Shaping a nanobody against a DUF5753 protein

The target is a DUF5753 domain-containing protein from bacterium HR23, possibly one domain of it: MGRDLDGFCRRLVKKGMAGKASPGRIALEFVDYFALSTYPHLMELHQVLREAGVGELRAERLPSGLRGLHFSYGPDGGDPTILYEQEQWTGAQEHSILHEAYEIIQERLALLVPGY

The starting binder is a nanobody of 125 residues: DVQLVESGGGLVQPGGSLRLSCAASGRTVSNYPMGWFRQAPGKAREFVVAIFSDGSTYDAVSLEGRFTISRDNAKNTVYLQINSLRPEDTAVYYCASWTPTPGHVSLSASSADYWGQGTLVTVSS

Computed backbone of the complex, before any changes:
Amino acid sequence: MGRDLDGFCRRLVKKGMAGKASPGRIALEFVDYFALSTYPHLMELHQVLREAGVGELRAERLPSGLRGLHFSYGPDGGDPTILYEQEQWTGAQEHSILHEAYEIIQERLALLVPGY
Amino acid sequence: DVQLVESGGGLVQPGGSLRLSCAASGRTVSNYPMGWFRQAPGKAREFVVAIFSDGSTYDAVSLEGRFTISRDNAKNTVYLQINSLRPEDTAVYYCASWTPTPGHVSLSASSADYWGQGTLVTVSS
């Protein structure tokens, strides 16, 4: 059974966490749901997030001093893309990826929960 | 309040060019990320290109550099230059505006604060 971002968001809704849980509580649920290490390394993040439905996850040189960037194609959208700044040390890259994943989760919760 | 009004769409032949305009009010275009999406019939709305407050840009790699964003701060207007038009570029083109966070940005359609009404570009031989 595959675990994906939509399934994770539905789990948060089922637990009454959408719009009510701290970012730290959501991060702990994320680690648990995807069976991540507490401090996941770059390769682990790539593997898990691609399997979870992130269509593209890559390092590149970002504009405007950005450390992270993501996009998807609207409410019916396809798989999200996460980009992170290649000229960061590895721990900063891992943090940037997790930040973008968190933002994607918030966007999806807003679609699932009226008035979110 | 904030309004984005696109114009410049129309019928063009393959290989042609078009320049679309997005006139903004209620938000100064040089202070916010601005961008363009497009939506072909039966498809999801697709990111095309964005311009950031410092003038730097990010464009969708799949569009092969045929789409150029620019702005005119005096007119509070953003432009999309489309070159070497192909039939698959047929779509409604939308202007969008986001609110950035420090060091990070969502260029997702669902994250855009404001949208224009869209302008239709038809590429037909």

The site centers on a target loop, Pro63 to Arg67, and the strand that follows, Gly68 to Ser72, with helical residues such as His99, Glu100 and Glu107 alongside. The binder's CDR3 pairs with that strand through backbone hydrogen bonds, while its CDR2 lies against the loop. Residues are numbered sequentially along each chain, not by an antibody scheme. All structures here are predicted, and every change in binding is calculated from them rather than measured. Each step is compared with the baseline, the best design up to that point.

The first step makes three substitutions in the binder's CDR3: isoleucine in place of Pro100, arginine in place of Pro102 and leucine in place of Val105. Pro100 has no lasting target contact, and Pro102 only grazes the target's Arg67. Val105 packs against the target's Leu66 and Leu69 and pairs its backbone with Gly68 and His70. The combination is computed to be favorable and becomes the baseline. Ile100 now rests on the target's Leu66, Arg102 makes a backbone hydrogen bond to Arg67, and Leu105 keeps the pairing and the Leu69 contact. Covering more greasy surface may help, but no single substitution can take the credit.

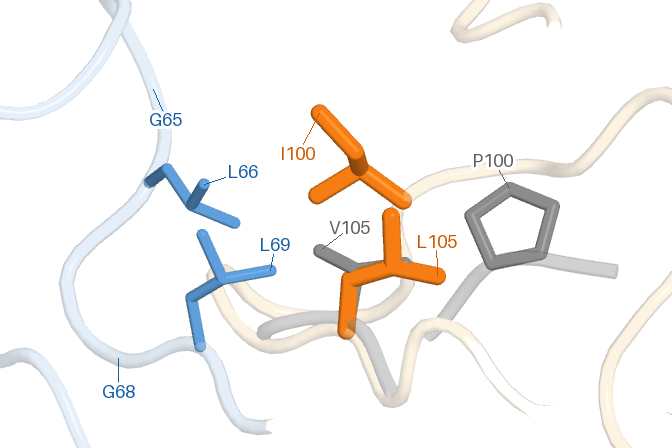
Leucine in place of Val105 and isoleucine in place of Pro100 near the target's Leu66 and Leu69, with old side chains gray, new ones orange and target residues blue. The close-ups each come from a single predicted structure, whose polar contacts are dashed; only those that persist from model to model count as bonds in the text.

Next comes serine in place of Gly103, a CDR3 residue whose backbone bonds to the target's Arg67 and Gly68. The predicted effect is positive, and the serine is carried forward. It keeps those bonds and adds packing and a further hydrogen bond with Arg67. The binder's Arg102 loses its bond to that residue, while Leu105 now reaches the target's Leu66. A small polar side chain probably engages the arginine without disturbing the pairing, and it also restricts the backbone more than glycine does.

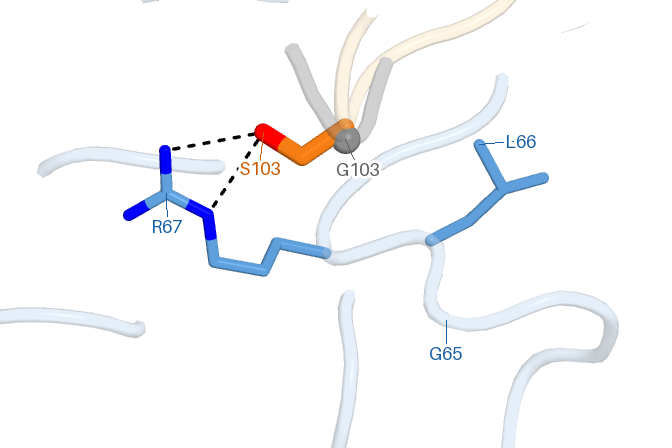
Serine in place of Gly103, with the target's Gly65, Leu66 and Arg67.

In CDR2, the binder's Phe52 lies against the target's Pro63, Leu66 and Leu69. With aspartate in place of Phe52, the design ranks far lower. Only the Pro63 contact survives. A short, charged side chain is a poor partner for leucines, so the likely cost is the loss of hydrophobic cover.

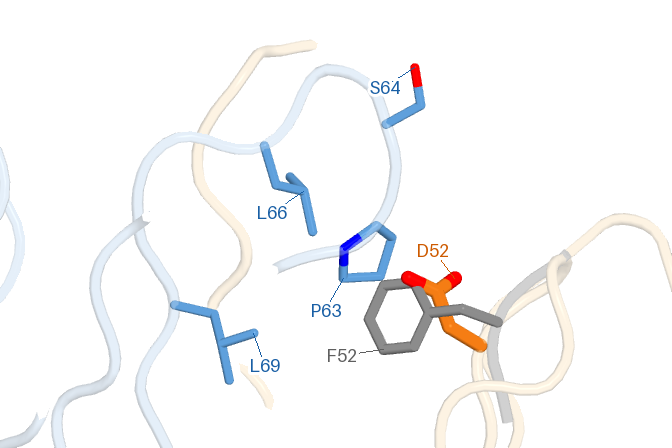
Aspartate in place of Phe52, with the target's Pro63, Leu66 and Leu69.

The following step puts isoleucine in place of Phe52, leucine in place of Ile100 and valine in place of Arg102. In the baseline, Phe52 covers the patch just described, Ile100 packs on the target's Leu66, and Arg102 skims Leu66 and His99. The set is computed to be strongly unfavorable. Ile52 reaches only Pro63, Leu100 has no stable contact, and Val102 merely brushes the target loop. Uncovering the target's leucines could explain this, though the shares of the three substitutions are unknown.

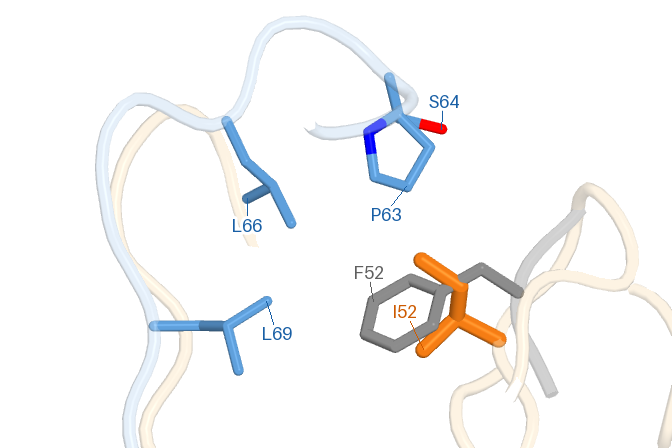
Isoleucine in place of Phe52, with the target's Pro63, Leu66 and Leu69.

The binder's Tyr58, also in CDR2, hydrogen bonds to the target's Glu60 and packs against Pro63, Leu69, Phe71 and Leu83. Leucine in place of Tyr58 has a negative predicted effect. It holds on to Leu69, Phe71 and Leu83 but gives up Glu60 and Pro63, and the binder's Phe52 slips off both of its leucine partners. Hydrophobicity alone seems unable to replace a broad ring with a polar tip.

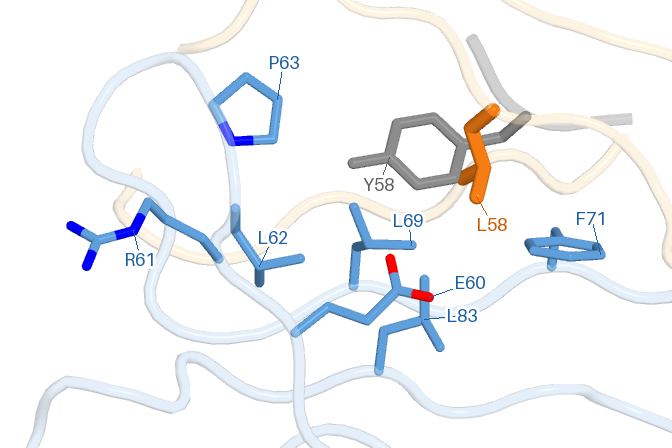
Leucine in place of Tyr58, with the target's Glu60, Pro63, Leu69, Phe71 and Leu83.

Nearby, the binder's Ser56 rests on the target's Pro63. Isoleucine in place of Ser56 leaves the ranking about level, so the baseline stays. The larger side chain makes only glancing contact with the target's Arg61 and Pro63, and presumably finds little to bury itself against.

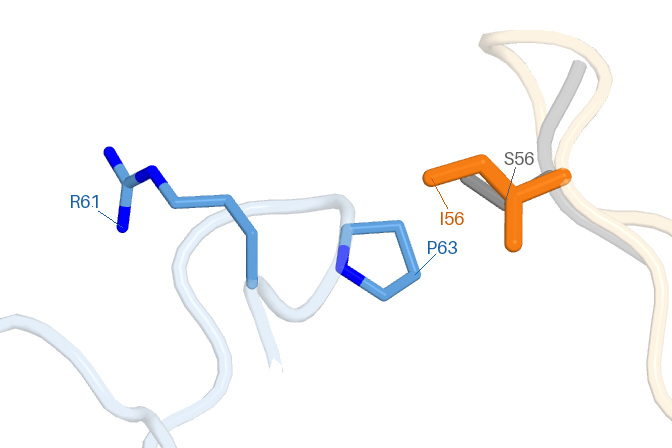
Isoleucine in place of Ser56, with the target's Arg61 and Pro63.

Methionine in place of Tyr58 again removes the binder ring that spans the target's hydrophobic patch and bonds to Glu60. This design ranks lower. Met58 touches Pro63 and Leu83 but misses Glu60, Leu69 and Phe71, and the binder's Phe52 once more loses its leucine contacts. A flexible chain apparently covers only part of what the flat ring covers.

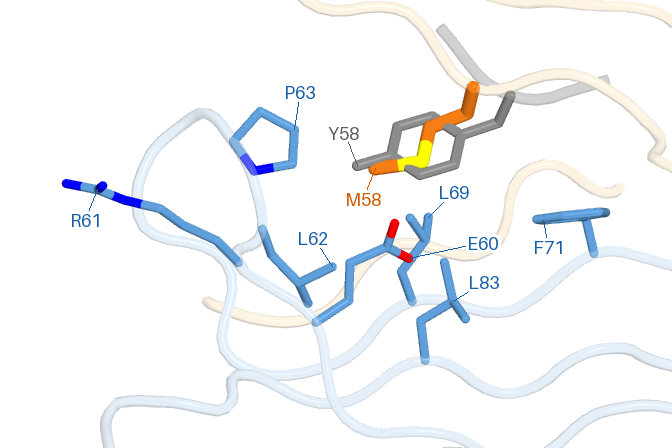
Methionine in place of Tyr58, with the target's Glu60, Pro63, Leu69, Phe71 and Leu83.

Threonine in place of Tyr58 trades the same ring and its contacts for a short side chain that also carries a hydroxyl. The predicted effect is strongly negative. Thr58 packs only on the target's Phe71 and makes no bond to Glu60. Its hydroxyl is probably too close to the backbone to stand in for tyrosine's, and the larger penalty fits the larger loss of packing.

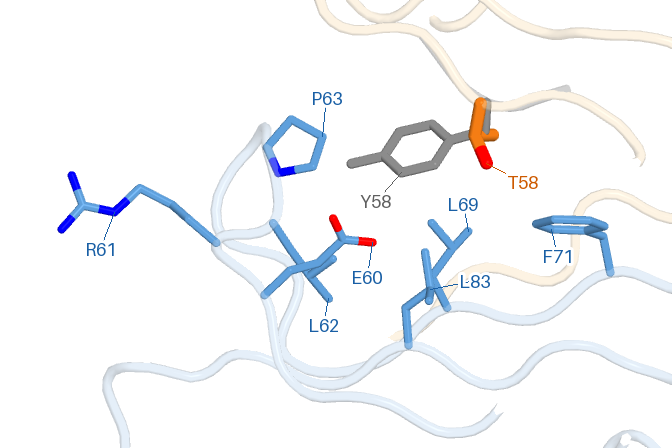
Threonine in place of Tyr58, with the target's Glu60, Pro63, Leu69, Phe71 and Leu83.

Back in CDR3, the binder's Leu105 packs against the target's Leu66 and Leu69 while its backbone pairs with Gly68 and His70. Glutamate in place of Leu105 is computed to be very unfavorable. The backbone bonds remain, but both leucine contacts vanish. Strand pairing alone appears insufficient here, and a carboxylate is costly to hold beside nonpolar groups.

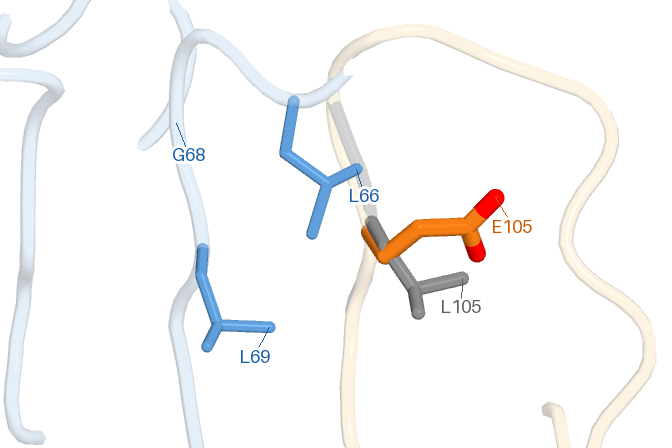
Glutamate in place of Leu105, with the target's Leu66, Gly68 and Leu69.

Tyrosine in place of Leu105 offers those same target leucines an aromatic ring. The design falls far below the baseline in the ranking. Again the pairing persists and the side-chain packing disappears. The long, hydroxyl-tipped ring probably cannot settle into the space that leucine fills.

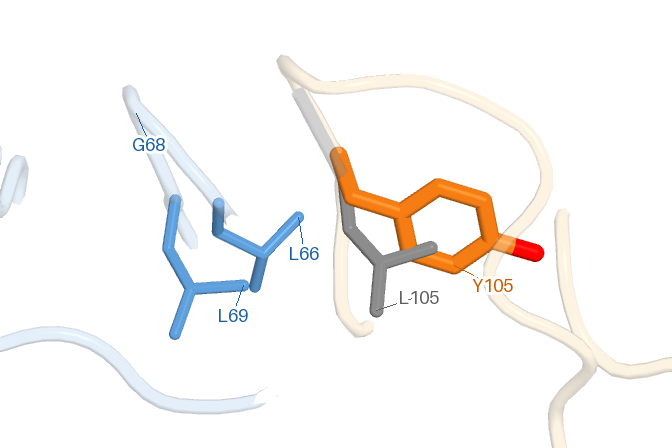
Tyrosine in place of Leu105, with the target's Leu66, Gly68 and Leu69.

Another step combines glutamine in place of Asp54, glutamate in place of Asp59 and proline in place of Leu105. The two CDR2 aspartates only graze the target's Pro63 and Phe71, respectively, whereas Leu105 both packs and pairs with the strand. The predicted effect is sharply negative. No reliable binding pose emerges, so new contacts cannot be described. Proline lacks the backbone hydrogen that pairing needs, which makes it the natural suspect, but it is not tested alone.

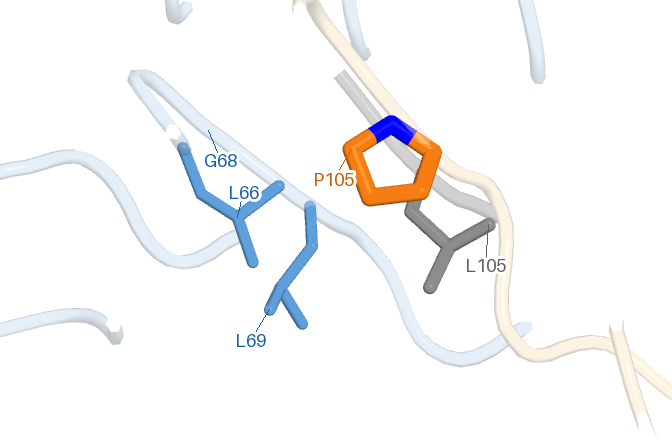
Proline in place of Leu105, with the target's Leu66, Gly68 and Leu69.

With proline in place of Ser56, the binder residue resting on the target's Pro63, the predicted effect is roughly neutral and the baseline is kept. Pro56 preserves that contact, and the binder's Asp54 gains hydrogen bonds to the target's Ser64. These bring no clear benefit, perhaps because exposed polar groups are already well served by water.

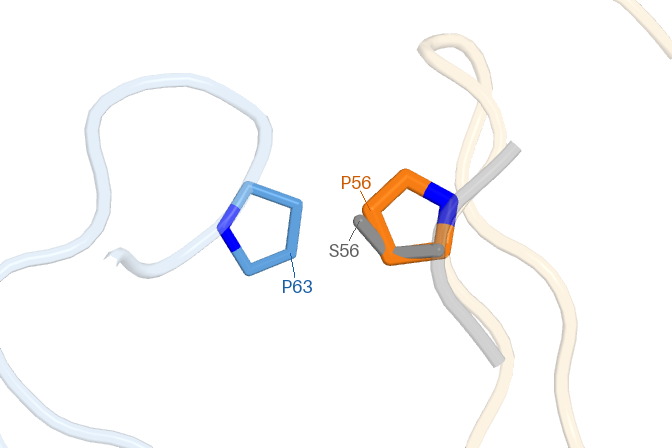
Proline in place of Ser56, with the target's Pro63.

Now glutamate in place of Asp59 is joined by tyrosine in place of Ser106 and proline in place of Ser108. In CDR3, Ser106 packs on the target's His70 and hydrogen bonds to it and to Glu107. Asp59 and Ser108 lightly touch the target's Phe71 and Glu107, respectively. This variant ranks much lower, and its placement on the target is too uncertain to read. A bulky ring or a rigid proline might disrupt the paired segment. Glu59 is also present in both designs that lose their pose, so it cannot be cleared.

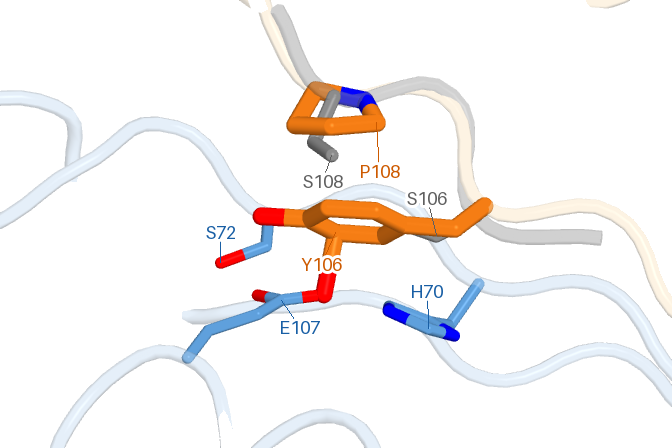
Tyrosine in place of Ser106 and proline in place of Ser108, with the target's His70, Ser72 and Glu107.

Three CDR3 substitutions follow: leucine in place of Ile100, valine in place of Ser103 and phenylalanine in place of Leu105. Ile100 packs on the target's Leu66, Ser103 engages Arg67, and Leu105 sits against Leu66 and Leu69. Together they are computed to be unfavorable. Leu100 makes only faint contact, and Val103 keeps the pairing and packing but loses serine's extra hydrogen bond. Phe105 retains both leucine contacts, unlike tyrosine, so a nonpolar ring can evidently fit. The losses at the other two positions may account for the decline, though the effects cannot be separated.

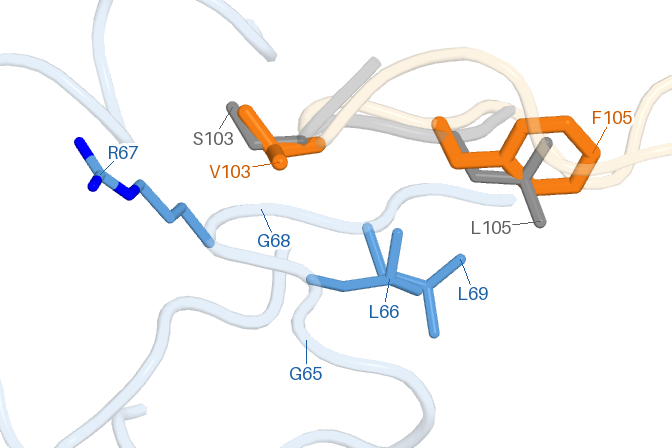
Phenylalanine in place of Leu105 and valine in place of Ser103, with the target's Leu66, Arg67 and Leu69.

Further along CDR3, the binder's Leu107 packs on the target's Leu69 and Phe71 and pairs with the backbone of His70. Isoleucine in place of Leu107 ranks higher and enters the baseline. It gives up Leu69, keeps Phe71 and extends the pairing to Ser72. The binder's framework also engages: Lys43 forms a salt bridge with the target's Asp76, and Phe47 packs against Tyr73 and bonds to its backbone. Some packing by the binder's Glu46, Phe52 and Tyr58 is lost. Isoleucine branches close to the backbone and favors an extended strand, which may promote this longer seam.

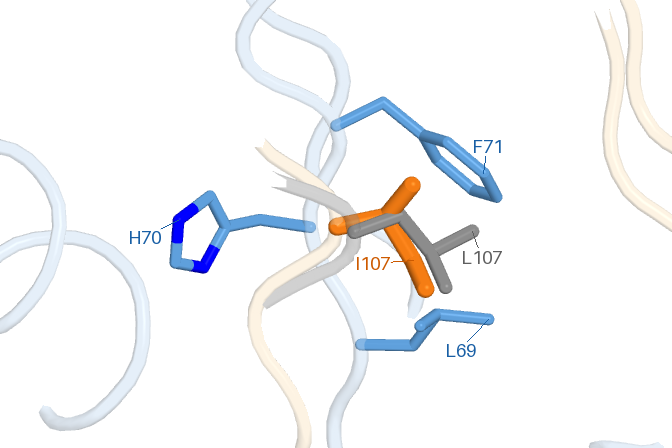
Isoleucine in place of Leu107, with the target's Leu69, His70 and Phe71.

In this baseline, the binder's Tyr58 bonds to the target's Glu60 and packs on Phe71 and Leu83. Tryptophan in place of Tyr58 is computed to make little difference and is not adopted. It keeps that packing, adds the target's Arg58 and Thr81, and hydrogen bonds to Tyr73 instead of Glu60. The binder's Ser106 loses its bond to the target's His70. Set beside leucine, methionine and threonine, this suggests that a large aromatic with a polar group matters more than the particular bond to Glu60.

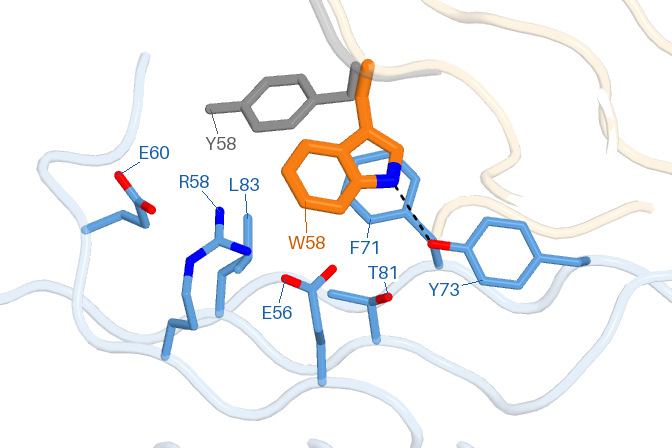
Tryptophan in place of Tyr58, with the target's Arg58, Glu60, Phe71, Tyr73, Thr81 and Leu83.

Tryptophan in place of Phe52 enlarges the binder ring that now packs on the target's Pro63 and Leu69. The predicted effect is heavily negative. Trp52 keeps both contacts and adds Leu66 and Phe71, so its own contacts do not explain the result. However, the framework loses its salt bridge to the target's Asp76 and its backbone bond to Tyr73. The extra bulk may shift the whole binder, costing more at a distance than it gains locally.

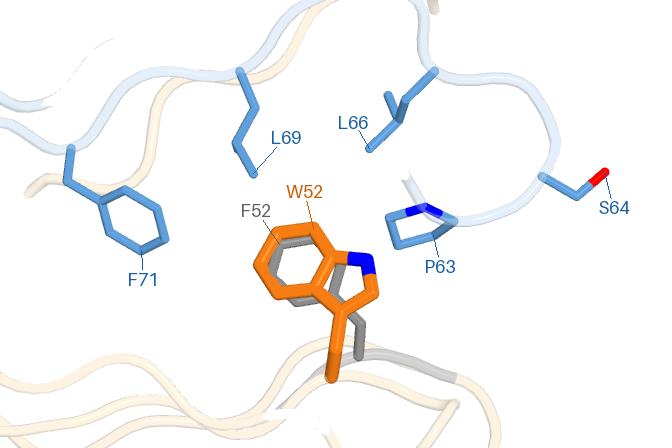
Tryptophan in place of Phe52, with the target's Pro63, Leu66, Leu69 and Phe71.

The best design overall carries Ile100, Arg102, Ser103, Leu105 and Ile107, all in CDR3. It ranks far higher than the start, and its interface is predicted with confidence.

Its sequence is: DVQLVESGGGLVQPGGSLRLSCAASGRTVSNYPMGWFRQAPGKAREFVVAIFSDGSTYDAVSLEGRFTISRDNAKNTVYLQINSLRPEDTAVYYCASWTITRSHLSISASSADYWGQGTLVTVSS

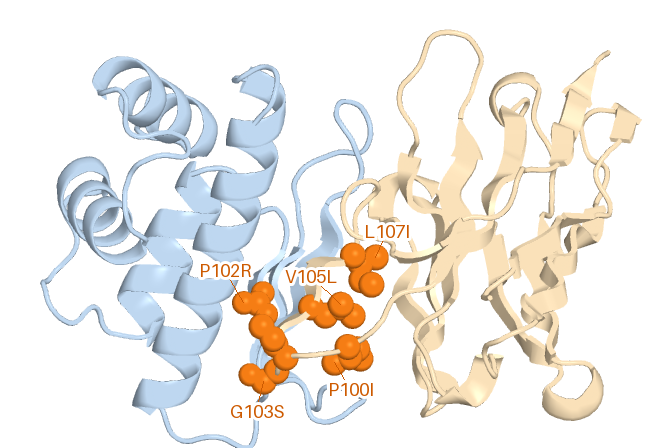
The whole final complex, with the target pale blue, the binder pale orange and the side chains that differ from the start as orange spheres.

For this target, the predictions favor a CDR3 that pairs with the backbone from Arg67 to Ser72, backed by closely fitted hydrophobic side chains. On the binder, they favor serine at 103 to engage the target's Arg67, leucine at 105 against Leu66 and Leu69, and isoleucine at 107 against Phe71. Isoleucine at binder position 100 also covers the target's Leu66, although its contribution is never isolated. The binder's His104 and Ser106 supply polar contacts to the target's Glu100 and His70, and the framework extends the interface to Tyr73 and Asp76.

In CDR2, the predictions favor phenylalanine at 52, where both smaller and larger replacements fare much worse, and tyrosine or tryptophan at 58, while position 56 tolerates both replacements tried. They argue against shrinking either aromatic, placing charge or a polar ring against the target's leucines and, more tentatively, putting proline in or beside the paired strand.